# Working through a minibinder interface on beta-phosphoglucomutase

The starting design is a 68-residue minibinder that lays two helices and its loops against beta-phosphoglucomutase from Bacillaceae. Every structure here is predicted, and each effect is judged from a model's assessment of the interface, with nothing measured in a lab.

Target: MAKIEAIIYDLDGVITDTAEYHFLAWKTLADELHIPFDRAFNEQLKGLSRIDSLNLILEQGSKSYTEKEKEQLAAKKNEHYQTLIRKISPDDLLPGVEAFMKEVKQAGIKTGLASASKNAQTVIQKLEITDLLDTVVDAAEVKRGKPDPEVFLTAAEQLGANPDNCIGIEDARSGVAAIKSAGMFAVGIGDRETLSRADWIIEDSSLLSLSLLKQKYD

Starting binder: NLSLYDEDDWQGVSVEAQIAVVRERMADTLRVRGDSANPEKFQKMMRKFERHLQKLEARQREQERRRQ

Backbone model:
Amino acid sequence: MAKIEAIIYDLDGVITDTAEYHFLAWKTLADELHIPFDRAFNEQLKGLSRIDSLNLILEQGSKSYTEKEKEQLAAKKNEHYQTLIRKISPDDLLPGVEAFMKEVKQAGIKTGLASASKNAQTVIQKLEITDLLDTVVDAAEVKRGKPDPEVFLTAAEQLGANPDNCIGIEDARSGVAAIKSAGMFAVGIGDRETLSRADWIIEDSSLLSLSLLKQKYD
Amino acid sequence: NLSLYDEDDWQGVSVEAQIAVVRERMADTLRVRGDSANPEKFQKMMRKFERHLQKLEARQREQERRRQ
């Protein structure tokens, strides 16, 4: 049997669903800038860093911004998002995720969080899952967002794990691309057509099972 | 990869195995979080399990009809 050294989770859409809070924060910012922004456009932001998401939004407008202005806009969105996430609790964990993460820890598999969000630490604390993660990638250490593999490779390095023996778990096309570019086995949670590059695709987080994952990994 | 030839079971996991996993996860969640301080959020999570289970059970019934 192949040895699994680490499992590396994305946060949003995998462990919890903060997408509505992100959408509301981006929508508010876009409205202030007079840039069209709806839920369909928001789907393109899945798995991107805050700055990459902002750049994609600003490309839809006509005004150019300096890097300093972009930093200020990103900070404004972040401050609003932080007020929205104060209500997070363990009941915001996606179905089956807590049990799966415990199975992984009990099996002695190293665990990491591959999120470029500067709010990741706060969210995992409010979800009460800090003890289920061996490392959380520091957003300040990530220069390129998904689909670039940097965040997943950074997690693997911090865990002392060979990427060839790592599994990444994602719900977004760009995130699956990042995992595959990192040389890892990819688990996709969601639509089979959207996530077709993943090695194993499940419809919903409630199907996360270490025993089934081991069967597919081999 | 023989699982790819099953008309109703993408990637070799039968609908029966999927139902079993979902039911196990529902039981685990109830045991761990059944006395949640936020019962509305807990019930929202349990309804997600129930909807997924109902979807899988409907798929199982359709498979059984087509085999008969």
């Amino acid at each position: 049997m192949a040895k699994i050294e680490a499992i590396i989770y994305d946060l949003d859409g995998v462990i919890t669903d903060t997408a509505e809070y992100h959408f509301l924060a981006w929508k508010t910012l876009a409205d202030e800038l007079h840039i069209p922004f709806d839920r369909a456009f928001n789907e393109q932001l899945k798995g991107l860093s805050r700055i990459d998401s902002l750049n994609l939004i600003l490309e839809q407008g006509s005004k150019s911004y300096t890097e300093k202005e972009k930093e200020q806009l990103a900070a404004k969105k972040n401050e609003h998002y932080q007020t929205l996430i104060r209500k997070i609790s363990p009941d915001d964990l996606l179905p089956g995720v807590e049990a799966f993460m415990k199975e992984v820890k009990q099996a002695g598999i190293k665990t990491g969080l591959a999120s470029a969000s500067k709010n990741a630490q706060t969210v995992i604390q409010k979800l009460e899952i800090t003890d289920l993660l061996d490392t959380v990638v520091d957003a300040a250490e990530v220069k390129r967002g998904k689909p670039d593999p940097e965040v997943f490779l950074t997690a693997a390095e911090q865990l002392g794990a060979n990427p060839d023996n790592c599994i990444g778990i994602e719900d977004a096309r760009s995130g699956v691309a990042a995992i595959k570019s990192a040389g890892m086995f990819a688990v996709g949670i969601g639509d089979r057509e959207t996530l077709s590059r993943a090695d194993w695709i499940i419809e919903d987080s409630s199907l996360l099972s270490l025993s089934l994952l081991k069967q597919k990994y081999d | 990869n023989l699982s790819l030839y099953d008309e109703d079971d993408w990637q070799g996991v039968s609908v029966e195995a999927q139902i079993a996993v979902v039911r196990e996860r529902m039981a685990d969640t109830l045991r761990v979080r059944g006395d949640s301080a936020n019962p509305e959020k807990f019930q929202k999570m349990m309804r997600k399990f129930e909807r997924h289970l109902q979807k899988l059970e409907a798929r199982q019934r359709e498979q059984e009809r087509r085999r008969q």

Residues numbered above 68 belong to the target, and the rest are the binder's unless stated otherwise. On helix 1, Q18, V21 and V22 gather around L207. On helix 2, M45, K48 and F49 rest against P95. Salt bridges join R25 to E103, R33 to E98, K41 to D92 and R59 to E203, while W10, Q11 and V13 reach the target from the N-terminal loop.

## Around L207, L212 and D91

Round 1 tries V22A, N38Y and R59Q, and the modelled interaction gets much weaker. Originally V22 touches L207, N38 grazes D91 and R59 pairs with E203. The variant cannot be placed reliably, so its contacts are unknown. Less hydrophobic cover and a missing charge are both plausible causes.

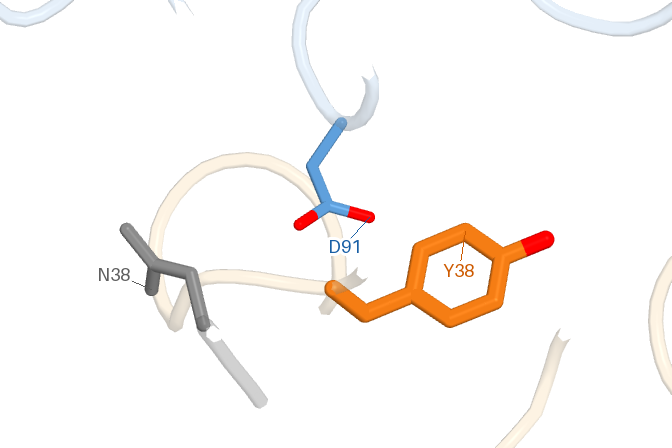
N38Y beside target D91, overlaid on the earlier pose, with the old side chain gray, the new one orange and target residues blue. The close-ups each come from a single predicted structure, whose polar contacts are dashed; the discussion ignores those that don't recur across predictions.

Round 2 combines V13T, F42A and K55R for a large predicted loss, again without a trustworthy pose. Threonine puts a hydroxyl where V13 meets the greasy L212. F42 and K55 only brush D91 and E203, though removing a phenyl ring could also disturb the binder's own fold. The three effects cannot be separated.

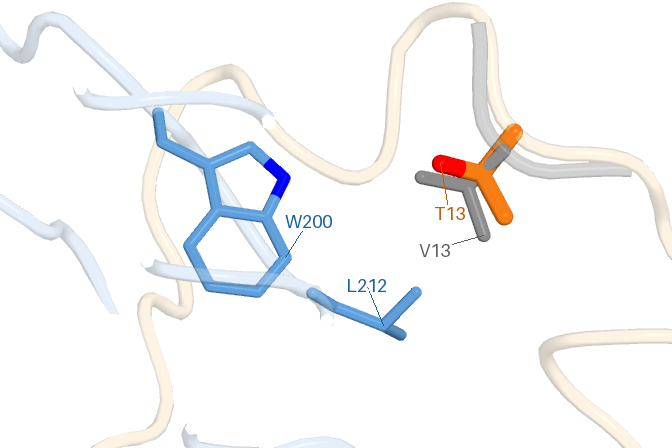
V13T near target W200 and L212, overlaid on the earlier pose.

## The backbone from S206 to L208

In round 3, D8Y and R25N are together predicted to be helpful, and this becomes the running best. Position 8 has no lasting contact before or after. R25 lies against G96 and A99, pairs with E103 and hydrogen-bonds to the L208 backbone. N25 gives up A99 and the salt bridge, keeps the rest, and adds a bond to the S206 backbone. H52 also picks up E203. A short amide may suit this exposed backbone better than a long, flexible arginine, although D8Y could contribute.

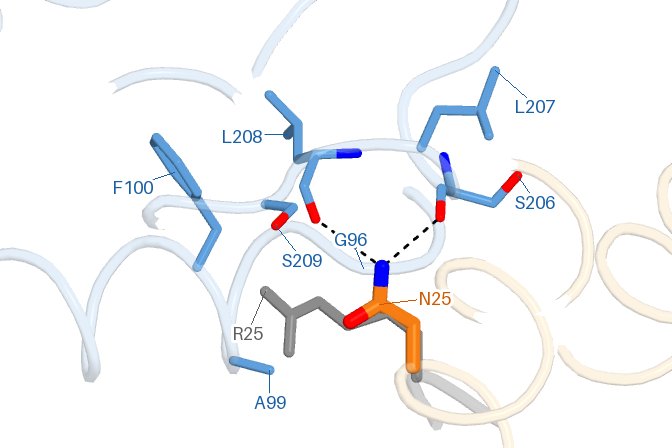
R25N among target G96, A99 and S206 through S209.

## The acidic residues D91, D92 and E203

Round 4 makes V22H, K41V and F42N. The predicted loss is large, leaving no dependable pose. In the running best, V22 contacts S206 and L207, F42 skims D91, and K41 sits against D91 and D92, pairing with the latter and bonding to the K87 backbone. Valine can supply neither polar interaction, and histidine may fit poorly beside L207, but neither change is tested alone.

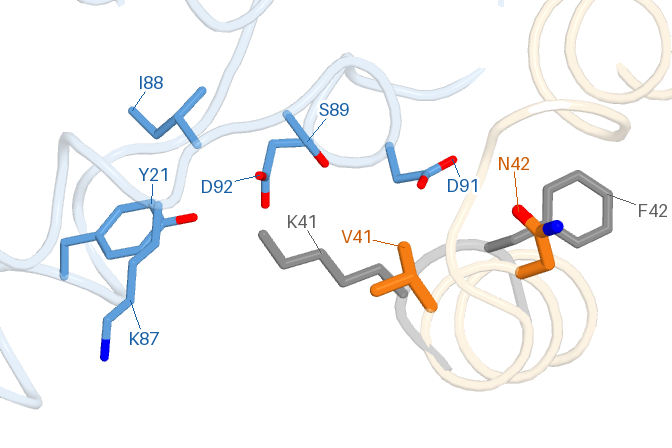
K41V and F42N near target K87, D91 and D92, overlaid on the earlier pose.

With F42Y and R59I in round 5, the modelled interaction gets weaker. Neither new residue holds on to the target, so the faint D91 contact and the E203 salt bridge disappear. W10 also loses I202 and E203. New contacts from M45 to P95, H52 to D204 and K55 to E203 apparently do not compensate. Losing the charge pair is a reasonable suspect.

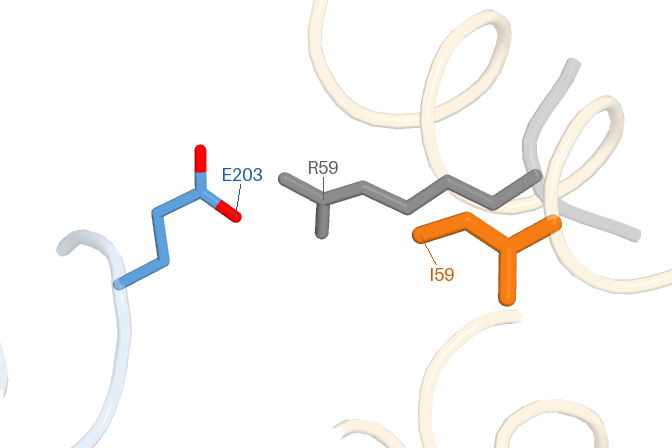
R59I beside target E203.

## Helix 1 and the N-terminal loop

Round 6 tests V21M alone, which is predicted to be very harmful. V21 nestles among L207, S209 and L212, whereas the methionine variant has no reliable placement. Both side chains are hydrophobic, so I read this as a shape requirement: the spot probably suits something short and branched.

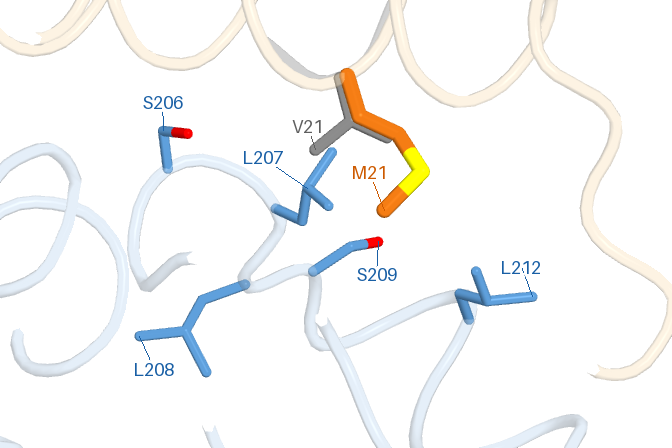
V21M near target L207, S209 and L212.

D28F, in round 7, gives a predicted gain and is carried forward. Aspartate hardly reaches A99, while phenylalanine lies against both A99 and E98. The ring probably covers the alanine methyl and the nonpolar stem of the glutamate, and the change also removes a negative charge near E98. Even an acidic residue can offer a surface for hydrophobic contact.

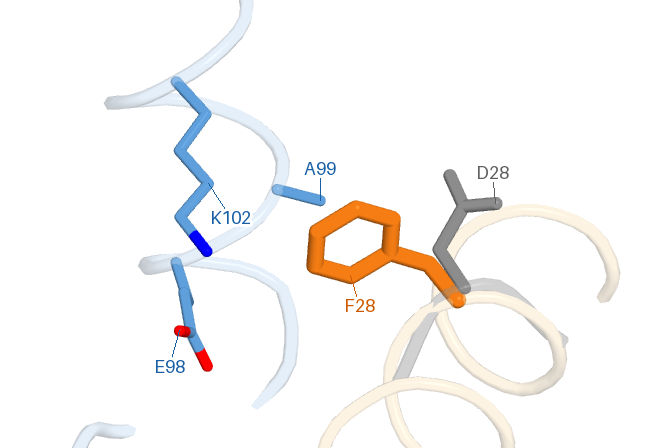
D28F beside target E98, A99 and K102.

Round 8 pairs W10Y with F28D, and the modelled interaction weakens. W10 touches I201 in the running best, but Y10 finds no consistent partner. D28 returns to grazing A99. Undoing the previous gain could explain the result, so the cost of tyrosine is uncertain.

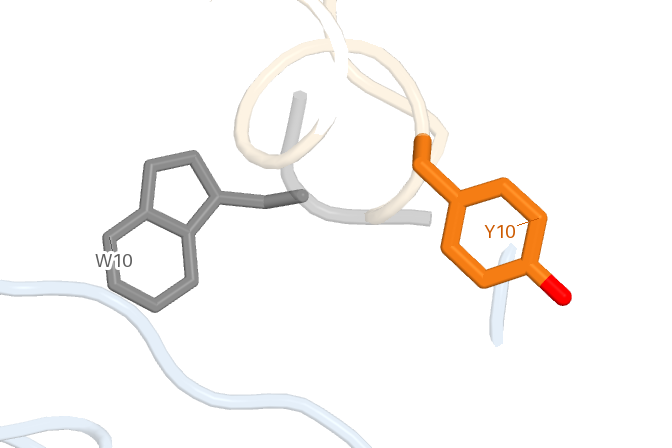
W10Y, with the old binder overlaid on the new pose and no target residue close enough to draw.

For round 9 the changes are V21E and F28M, a large predicted loss with no credible pose. Glutamate brings charge and extra length into the valine's niche among L207, S209 and L212, which fits the shape argument from V21M. Whether methionine could replace the ring on E98 and A99 stays open.

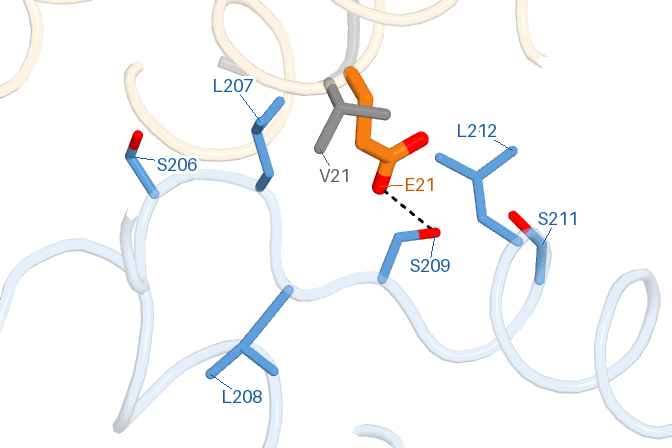
V21E near target L207, S209 and L212.

W10I and F28S, in round 10, are predicted to be harmful. I10 still reaches the target, trading I201 for W200 and I202. S28 loses E98 and scarcely meets A99. As with aspartate, a small polar residue seems to leave this patch uncovered, though the tryptophan's removal may matter too.

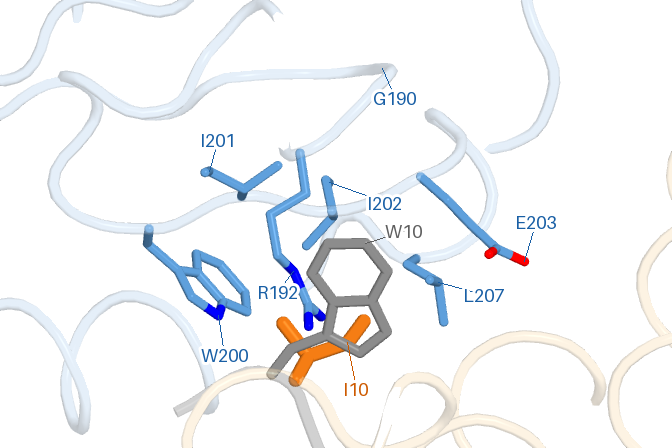
W10I near target W200, I201 and I202.

Round 11 introduces E7Q, Y8E and R33T, and the modelled interaction becomes far weaker, with the pose unresolved. Beforehand, E7 bonds to R192 through its own backbone, Y8 brushes R192, and R33 lies on P90 while pairing with E98. Glutamine could in principle keep a backbone bond, but threonine lacks arginine's reach and charge. That makes R33T my main suspect, without isolating it.

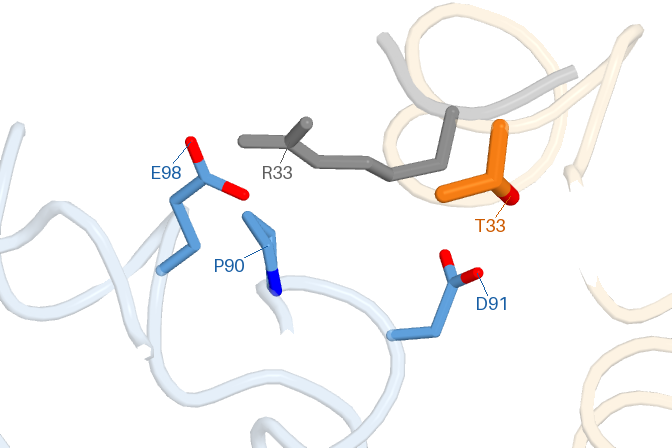
R33T near target P90, D91 and E98.

Round 12 changes only Q18N, for a large predicted loss. Q18 leans against L207, and the variant gives no pose worth interpreting. Asparagine keeps the amide but is one methylene shorter, so reach may be essential here. Its lower helix propensity could also matter.

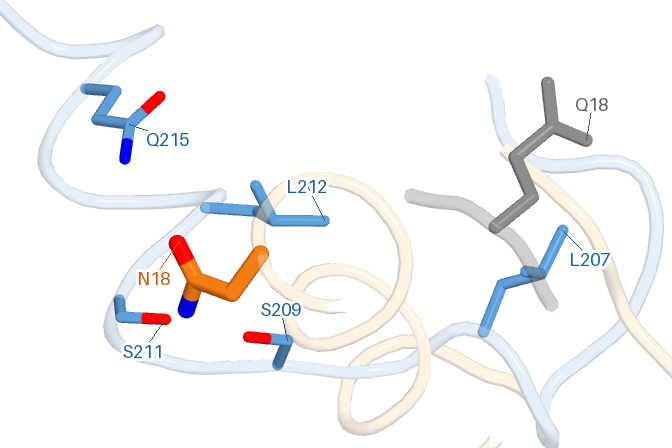
Q18N near target L207, L212 and Q215, overlaid on the earlier pose.

## Helix 2 across P95, E203 and D204

Y8L and F49L come together in round 13 and are predicted to be very harmful. Position 8 loses its light touch on R192. F49 spans P95 and S206, but leucine reaches only P95. Elsewhere, N25 loses its L208 backbone bond and H52 slips off E203. The ring may brace neighbouring contacts by bridging two stretches of the target, although Y8L could share the blame.

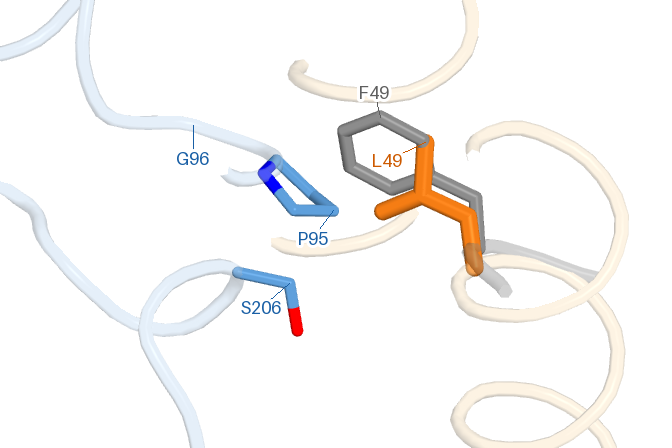
F49L near target P95, G96 and S206.

Round 14 applies V13I, M45T and K48R. The modelled interaction gets stronger, and all three enter the running best. Isoleucine keeps valine's L212 contact and extends to K216. T45 stays on P95 as methionine did. R48 also retains P95 and adds a salt bridge to D204. Extra reach at 13 and 48 could explain the gain, but individual credit cannot be assigned.

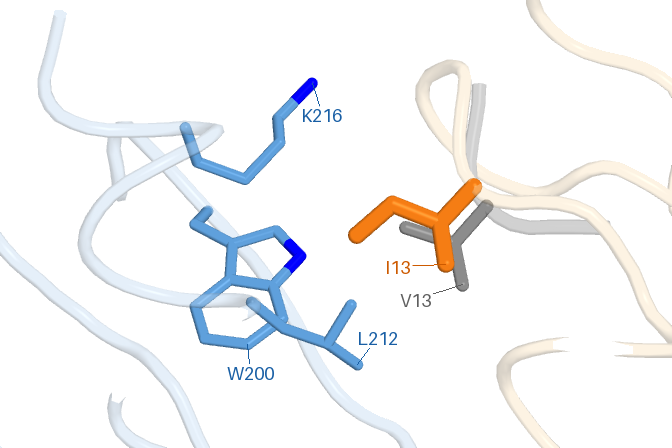
V13I near target W200, L212 and K216.

Round 15 brings V15F, E50D and H52M, a predicted gain that is kept. Positions 15 and 50 make no sustained target contact in either form. M52 retains histidine's contacts with E203 and L207, but drops D204 and the hydrogen bonds to E203 and S206. Meanwhile, K55 gains a salt bridge to E203 and Q11 loses W200. Methionine may suit L207 while leaving E203 available to lysine, though the contacts do not settle the cause.

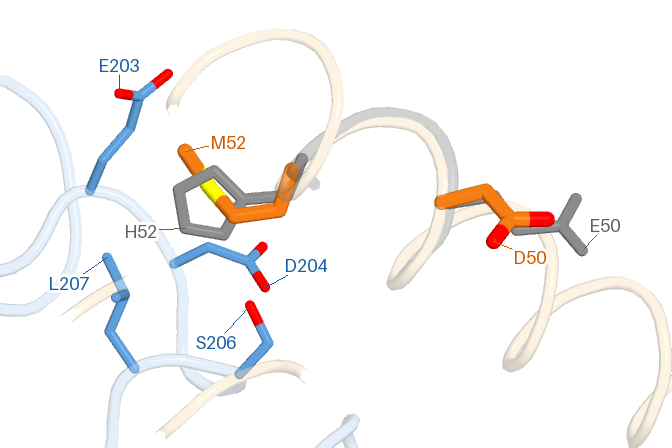
H52M and E50D, with target E203, D204, S206 and L207.

## What this surface favors

The round 15 design is the best overall, with a confidently modelled interface and a predicted interaction far stronger than the start's. It carries D8Y, V13I, V15F, R25N, D28F, M45T, K48R, E50D and H52M.

Final binder: NLSLYDEYDWQGISFEAQIAVVRENMAFTLRVRGDSANPEKFQKTMRRFDRMLQKLEARQREQERRRQ

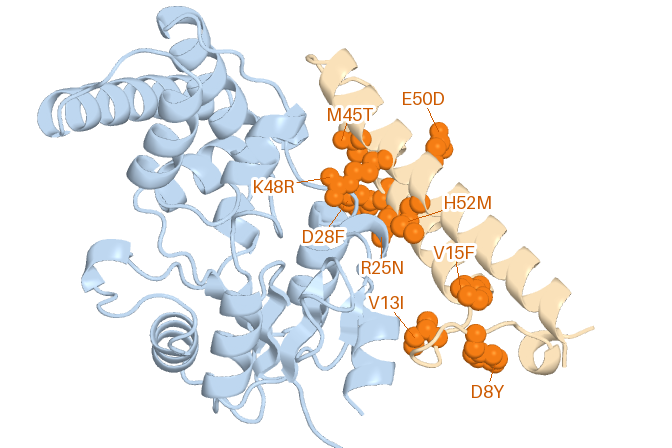
The final complex, with the target pale blue, the binder pale orange and side chains that differ from the start as orange spheres.

The predictions favor a closely fitted patch over L207 and L212, with glutamine at 18, valine at 21 and 22, and hydrophobic residues at 13 and 52. They favor phenylalanine at 28 over E98 and A99 and at 49 between P95 and S206, a short amide at 25 facing the backbone, and tryptophan at 10 by I201. Around these, long basic side chains at 33, 41, 48, 55 and 59 meet E98, D92, D204 and E203.

The clearest evidence concerns positions 18, 21 and 28, each changed alone, while the other preferences rest on combined changes. On these predictions, avoid shortening Q18, putting long or charged residues at 21, shrinking the aromatic contacts, or stripping positive charge from the acidic rim.